# Editing a nanobody against a Povalibacter surface antigen

The surface this nanobody covers on its target, a surface antigen from Povalibacter, is largely hydrophobic. Helices and neighbouring strands present leucine, methionine and aromatic side chains, with polar groups scattered among them.

Target sequence: MNTRVLLSALAMSTVLLSSGASAAGLGFLKNSPLYYFTQADMKLMNEAARAVLDAPEPHGQREWKNPKTGYSGKVESLGNFRSADGETCRKLKLWNQAKGIESESVFPVCKTEKGDWQLASGKELTKV

Starting nanobody: EVQLVESGGGLVQAGGSLRLSCAASGSTDDSVLMRWYRQAPGKQRELVASIFLFDLTSYVDSVKGRFTISRDNAENTLYLQMNSLKPEDTAVYYCWDVFYKDPDKDYWGQGTQVTVSS

Predicted structure:
Amino acid sequence: MNTRVLLSALAMSTVLLSSGASAAGLGFLKNSPLYYFTQADMKLMNEAARAVLDAPEPHGQREWKNPKTGYSGKVESLGNFRSADGETCRKLKLWNQAKGIESESVFPVCKTEKGDWQLASGKELTKV
Amino acid sequence: EVQLVESGGGLVQAGGSLRLSCAASGSTDDSVLMRWYRQAPGKQRELVASIFLFDLTSYVDSVKGRFTISRDNAENTLYLQMNSLKPEDTAVYYCWDVFYKDPDKDYWGQGTQVTVSS
């Protein structure tokens, strides 16, 4: 049973030292619309995501489009969820397109007592 | 080539506070993920805090509730507010950044020393 732990420690060190991919596993960005986004496209996407997160409704959505590039996306909250710790959580679904490429990603997020949203990777979330 | 310059480190008594800054020469609107790491003498560099798309944050358990990562994209600056500092927080703190347009390449600052006296 320790084989996974030992291999993971050694493999993680080797991958971090040798790869062109970041430790956060961001290699998927090379094959996504985000690779082609300008600063203006990124800003529109981020603003749409913040608008959905800040909205009180559990299924909010916001589309964006940059008329200069023709790139676009959509951010959607897939409802309210609860963590094992009782936090209010959401799953943000992002769809984006650029250069005939599209992608879809889902980001689990939980709200702190201060009202800030944090990434909830690895947490078990139960739909409310 | 992006440059990251940390500042705000220093000597502080346990229970005190420090605010670290990381000035980026490029636009942080282009950053997909920014992080603070730290390395204590004789130890491996460890993740402290991350700020991701949409200002989503995460923290290692040992600093949750005490440290706050934030950024100001108008100033292209990443921050780490450190409260309730403990001697075990003594380390060199590094800023780290990855951009959408070249996600295979990460950037490191040169570090700023934080020393927490007991």

Numbering runs sequentially along each chain, not by an antibody scheme; CDR1, CDR2 and CDR3 are the nanobody's binding loops. All structures and changes in binding here are computed, and none is measured. Every edit is to the binder, and each mutant is built on and compared with the best design so far.

## Asp29→Glu + Asp104→Met

What follows from lengthening an acid in CDR1 and removing one from CDR3?

The pair is predicted to be strongly deleterious, leaving no reliable pose. Asp29 only grazes target Met42, but Asp104 forms a salt bridge with target Lys30 that methionine cannot make. That loss may contribute, though the edits cannot be separated.

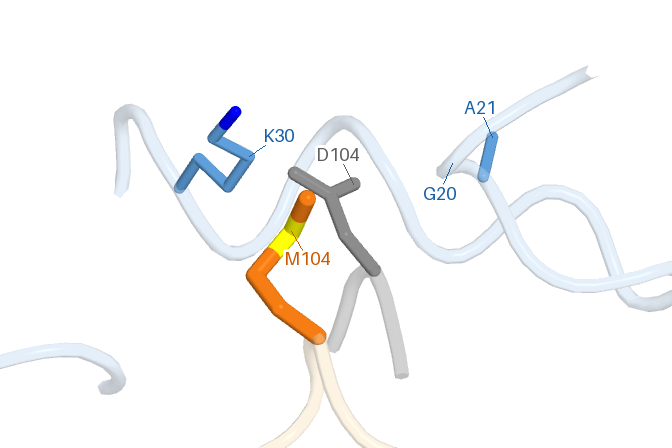
Asp104→Met overlaid on the earlier pose near target Lys30, with the old side chain gray, the new one orange and target residues blue. The close-ups each come from a single predicted structure, whose polar contacts are dashed; some don't hold up in repeat predictions, and the text doesn't count them.

## Leu56→Tyr + Thr57→Trp + Trp96→Thr

Does it help to add aromatics to CDR2 and take one from CDR3?

The predicted effect is strongly deleterious, and the binder's placement becomes uncertain. Leu56 lies against target Val109, Trp117 and Leu119, while Thr57 pairs backbone to backbone with that leucine. Larger rings may crowd this strand. Trp96 has only a marginal contact, with target Ser22.

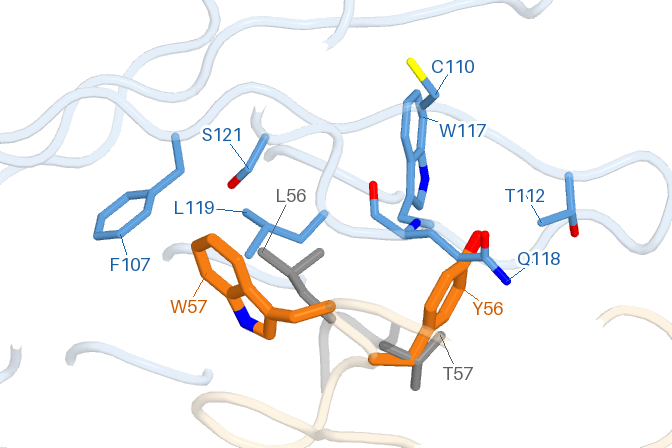
Leu56→Tyr + Thr57→Trp overlaid on the earlier pose by target Trp117, Gln118 and Leu119.

## Asp29→Phe + Lys101→Arg

How do a ring in CDR1 and a different cation in CDR3 fare?

They are predicted to be deleterious, with no dependable pose. Asp29 merely brushes target Met42, and Lys101 target Tyr35 and Phe37, so lost contacts do little to explain this.

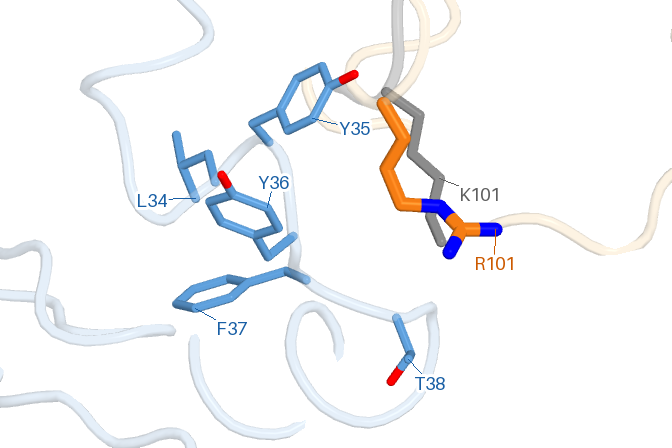
Lys101→Arg near target Tyr35 and Phe37.

## Phe52→Leu + Tyr100→Arg + Asp106→Ser

What happens when CDR2 and CDR3 each give up a ring, and CDR3 an acid too?

This mutant is predicted to be beneficial, and all three edits carry forward. Tyr100 rests on target Leu34 and Met42. Arginine keeps those contacts, adds target Phe37, and hydrogen-bonds to the target backbone at Leu34 and Phe37. Binder Lys101 also settles against target Tyr35. Leu52 touches target Phe107 more lightly than phenylalanine does, and position 106 has no lasting contact either way. Arginine is the likeliest contributor, but is not tested alone.

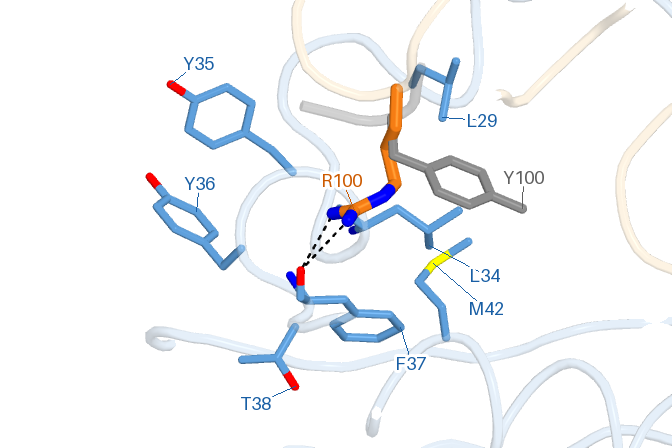
Tyr100→Arg among target Leu34, Phe37 and Met42.

## Tyr59→Met + Arg100→Gln

Can methionine in CDR2 and glutamine in CDR3 stand in for larger residues?

The prediction is strongly deleterious, with no settled pose. Tyr59 lies against target Gln118, and Arg100 bonds to the target backbone. Shorter, uncharged glutamine may fail to reach those carbonyls, although either edit could be responsible.

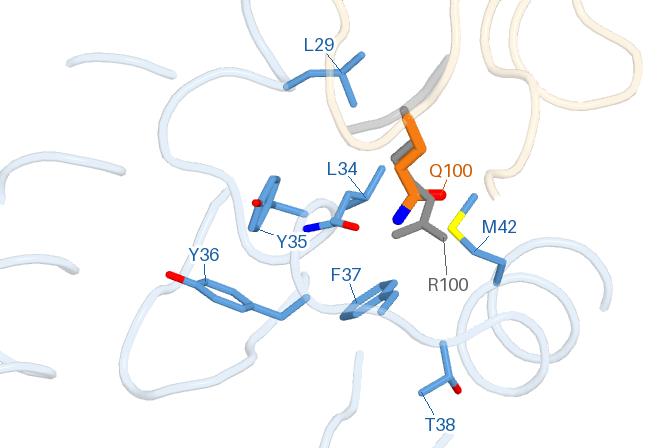
Arg100→Gln overlaid on the earlier pose by target Leu34, Phe37 and Met42.

## Phe54→Met

What does a flexible chain do in place of this CDR2 ring?

The edit is predicted to be beneficial and is kept. Methionine retains the ring's contacts with target Ala49, Leu94 and Phe107. It no longer packs against target Met45 and Asn46, but its backbone hydrogen-bonds to target Asn46 and Arg50. Flexibility may let the loop sit better. Elsewhere, Asp29 gains contact with target Gln39, while Leu33 and Lys101 loosen their contacts.

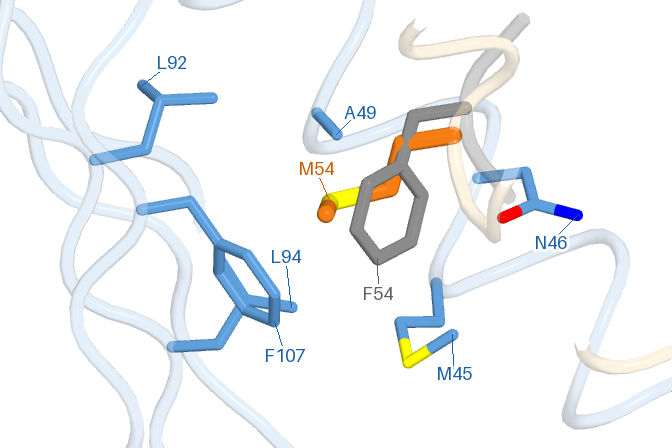
Phe54→Met near target Asn46, Ala49, Leu94 and Phe107.

## Arg35→Leu + Leu56→Trp

What if CDR1 loses a charge while CDR2 gains bulk?

Together the edits are predicted to be strongly deleterious, and no convincing pose remains. Arg35 hydrogen-bonds to the target backbone at Val15, Ser18 and Gly20, which a leucine side chain cannot do. Tryptophan may also overfill Leu56's place against target Phe107 and Val109.

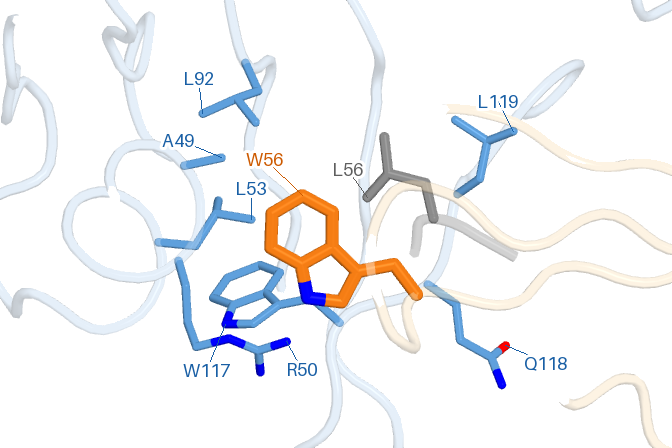
Leu56→Trp near target Leu53, Trp117 and Leu119.

## Asp29→Ser + Tyr59→Asp

How do smaller polar residues in CDR1 and CDR2 perform?

The pair is predicted to be beneficial and joins the best design so far. Both contacts actually lighten: position 29 with target Gln39, and position 59 with target Gln118. Binder Thr57, however, gains a hydrogen bond to that same Gln118, perhaps because the tyrosine no longer obstructs it. Neither edit can be credited alone.

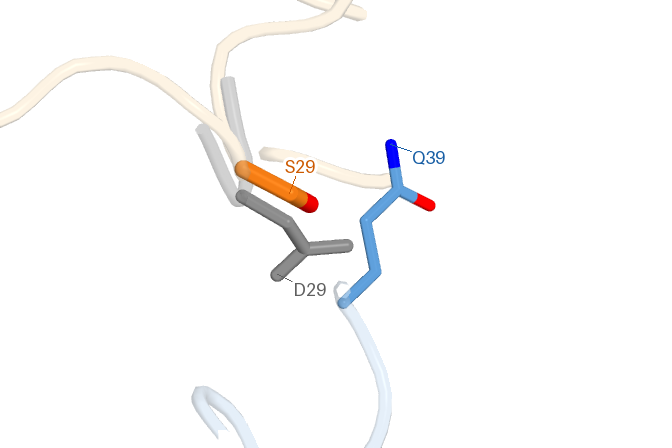
Asp29→Ser beside target Gln39.

## Leu33→Phe

Does this CDR1 position suit a larger hydrophobe?

Phenylalanine is predicted to be strongly deleterious. Leucine only skims target Leu16 and Leu26, whereas the ring presses against the latter. Asp59 gains a hydrogen bond to target Gln118, but Thr57 loses its own, Asp30 loses its bond to target Gln39, and Trp96 leaves target Ser22. The added bulk seems to disturb contacts across the interface.

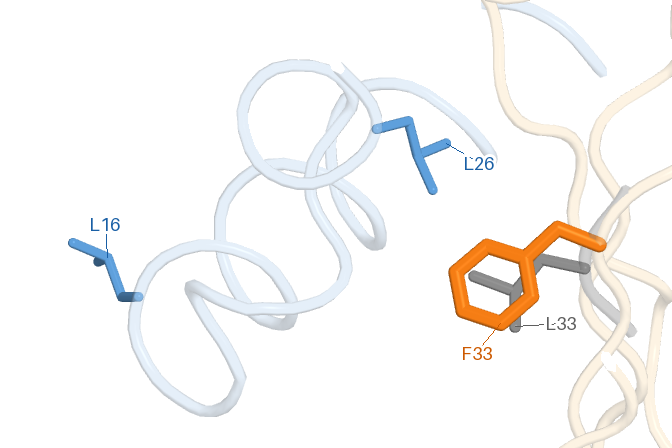
Leu33→Phe near target Leu16 and Leu26.

## Arg100→Lys

Are the two cations interchangeable at this CDR3 position?

The swap is predicted to be strongly deleterious, yielding no trustworthy pose. Arginine lies against target Met42 and bonds to the target backbone at Leu34 and Phe37. Lysine keeps the charge, so the broad, flat guanidinium group, with its spread of hydrogen-bond donors, probably matters more than charge itself.

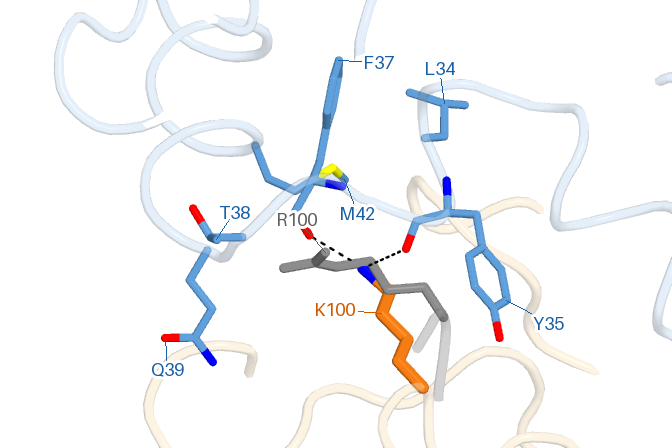
Arg100→Lys near target Leu34, Phe37 and Met42.

## Ser29→His + Arg100→Ala + Ser106→His

What comes of histidines in CDR1 and CDR3, together with alanine in CDR3?

A strongly deleterious effect is predicted, and the pose is unresolved. Both serines touch the target only faintly. Alanine can supply neither Arg100's hydrogen bonds nor its reach, a plausible cause given the lysine result, though the histidines may contribute.

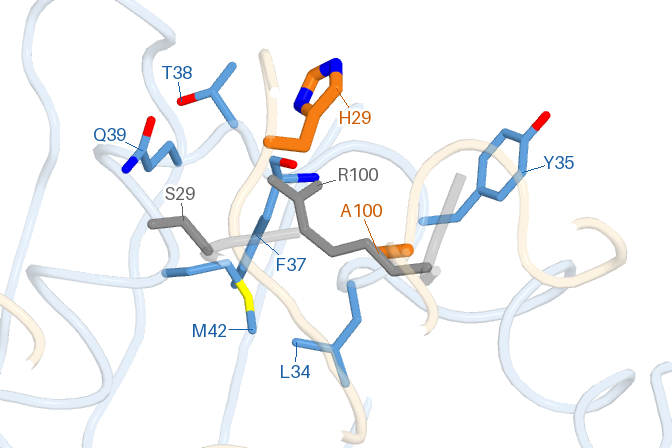
Arg100→Ala + Ser29→His near target Leu34, Phe37, Gln39 and Met42.

## Leu53→Phe + Asp104→Leu

What results from a ring in CDR2 and a hydrophobe in CDR3?

The combination is predicted to be beneficial, and both edits stay. Binder Leu53 contacts target Leu34 and Met45. Phenylalanine also reaches target Met42, Leu94 and Phe107, apparently filling a hydrophobic hollow. Its backbone bonds to target Asn46, as Met54's ceases to. Leu104 trades the salt bridge for packing against target Gly27 and Lys30, so that bridge is dispensable here. Binder Leu52 and Leu56 also gain contact with target Leu119. The credit cannot be divided between the edits.

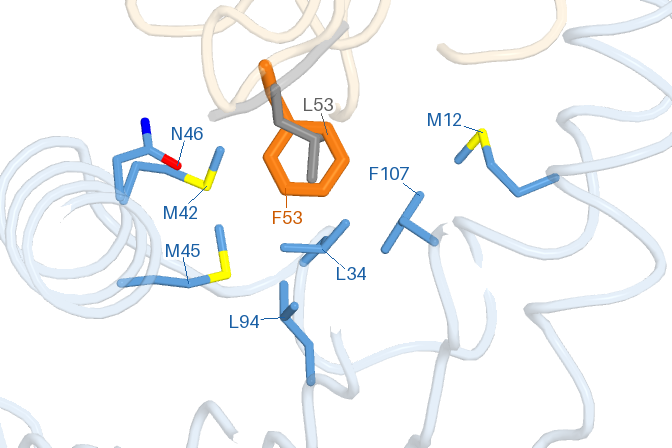
Leu53→Phe among target Leu34, Met42, Met45, Leu94 and Phe107.

## Leu56→Thr + Pro103→Val

How do β-branched residues fare in CDR2 and CDR3?

They are predicted to be strongly deleterious, with no credible pose. Threonine offers less nonpolar surface than Leu56 to target Val109, Trp117 and Leu119. Pro103 nestles against target Leu26, Leu29 and Lys30, and its ring may also hold CDR3 in shape. Either loss could matter.

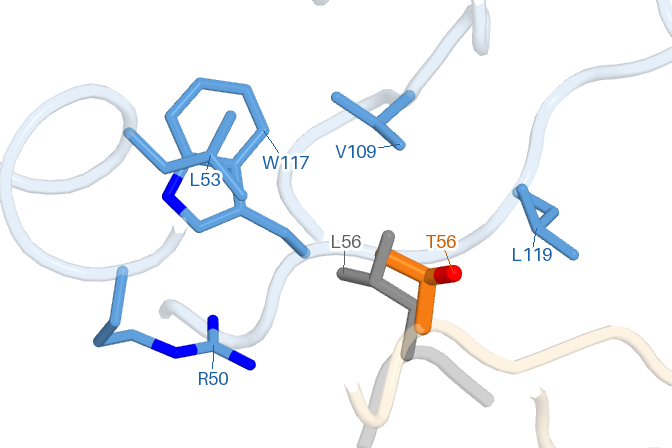
Leu56→Thr near target Val109, Trp117 and Leu119.

## Ser27→Gly + Ser29→Phe + Asp30→Ser

What does rewriting the polar stretch of CDR1 do?

It is predicted to be strongly deleterious. Ser27 and Asp30 hydrogen-bond to target Gln39, and Ser29 rests against it, but no replacement holds a steady contact. The binder shifts, and although Val32 and Met54 gain packing, Arg35 loses its bonds to the target backbone. This stretch probably helps orient the nanobody.

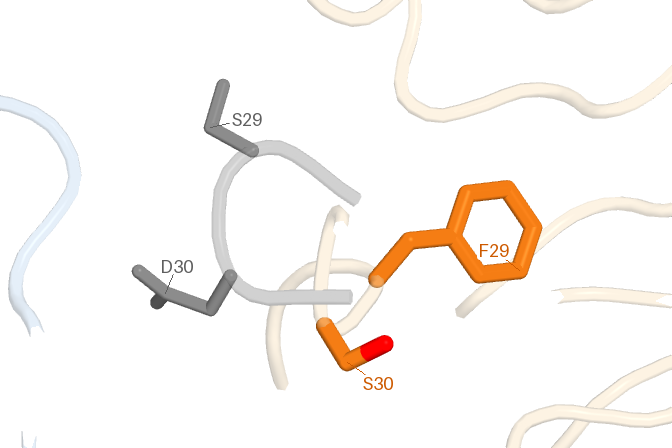
Ser29→Phe + Asp30→Ser with the old binder overlaid on the new pose and no target residue near enough to draw.

## Arg35→Pro + Leu56→Gly + Ser106→Ala

What happens with proline in CDR1, glycine in CDR2 and alanine in CDR3?

The mutant is predicted to be strongly deleterious and cannot be placed reliably. Proline cannot donate Arg35's hydrogen bonds, and glycine has no side chain to cover Leu56's hydrophobic patch. Both seem likelier causes than the edit to Ser106, which just grazes target Ala21 and Ala23.

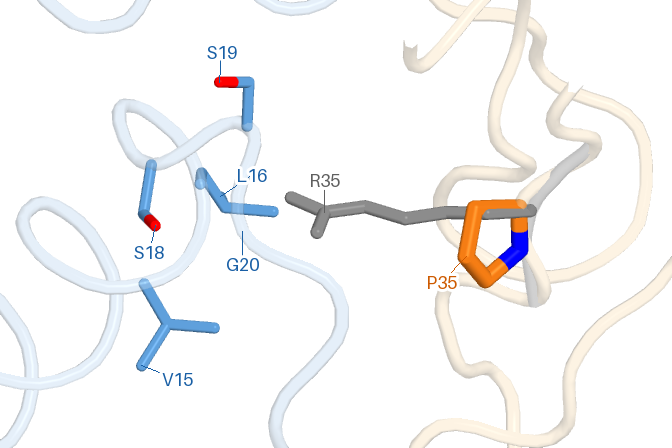
Arg35→Pro overlaid on the earlier pose by target Val15, Ser18 and Gly20.

## Val32→Lys + Leu104→Gln

Can polar residues replace hydrophobes in CDR1 and CDR3?

The predicted outcome is strongly deleterious. Val32 sits against target Leu29; lysine instead bonds to the target backbone at Leu34 and Phe37, the site Arg100 uses in the best design so far. Gln104 moves from target Gly27 and Lys30 to target Tyr35. In this shifted pose, Ser27 and Arg35 lose hydrogen bonds, and the new contacts apparently do not compensate.

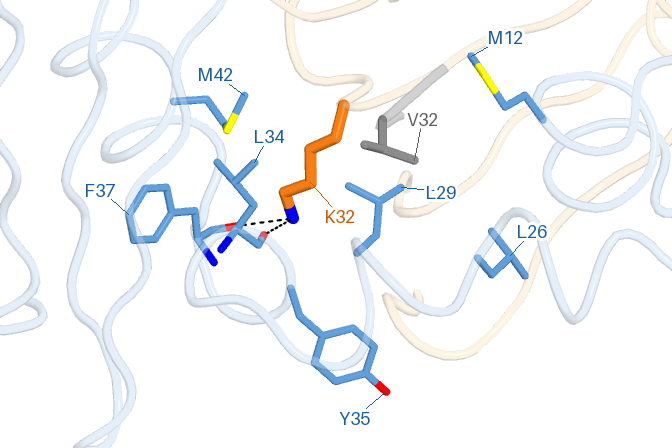
Val32→Lys near target Leu29, Leu34, Phe37 and Met42.

## Phe53→Gly + Asp59→Asn

What follows from removing a ring and an acid from CDR2?

The pair is predicted to be strongly deleterious, leaving the pose undetermined. Glycine would empty the hollow that Phe53 fills between the target's helices and strands. Asp59 only brushes target Gln118, so the missing ring is the likelier explanation.

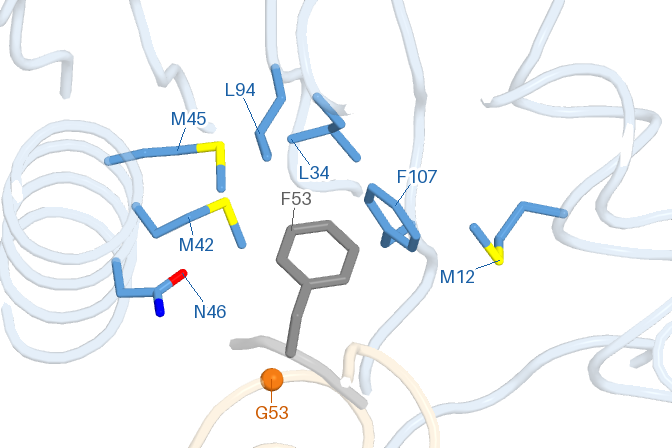
Phe53→Gly overlaid on the earlier pose among target Leu34, Met42, Met45, Leu94 and Phe107.

## The best design overall

The best design carries Asp29→Ser + Phe52→Leu + Leu53→Phe + Phe54→Met + Tyr59→Asp + Tyr100→Arg + Asp104→Leu + Asp106→Ser. Together these are predicted to be strongly beneficial relative to the start, and the interface is modelled with confidence.

Final nanobody: EVQLVESGGGLVQAGGSLRLSCAASGSTSDSVLMRWYRQAPGKQRELVASILFMDLTSDVDSVKGRFTISRDNAENTLYLQMNSLKPEDTAVYYCWDVFRKDPLKSYWGQGTQVTVSS

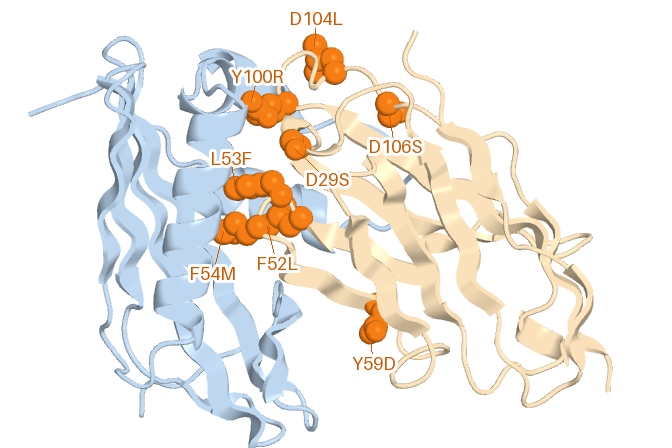
The final complex, with the target pale blue, the binder pale orange and side chains that differ from the start as orange spheres.

## What this target wants

The predictions favor a hydrophobic CDR2: phenylalanine at binder position 53 between the target's helices and strands, flexible methionine at 54, and leucines at 52 and 56, with Thr57 pairing to the target backbone. Binder Val32, Pro103 and Leu104 cover the helix running from target Leu26 to Lys30.

Around this core, they favor arginines at binder positions 35 and 100, bonding to the target backbone, and small polar residues at 27, 29 and 30, facing target Gln39.

The clearest things to avoid, each tested alone, are lysine at binder position 100 and phenylalanine at 33. Every mutant that replaces Arg35 or Leu56, or puts a ring at position 29, is also predicted to be deleterious, though each carries other edits too.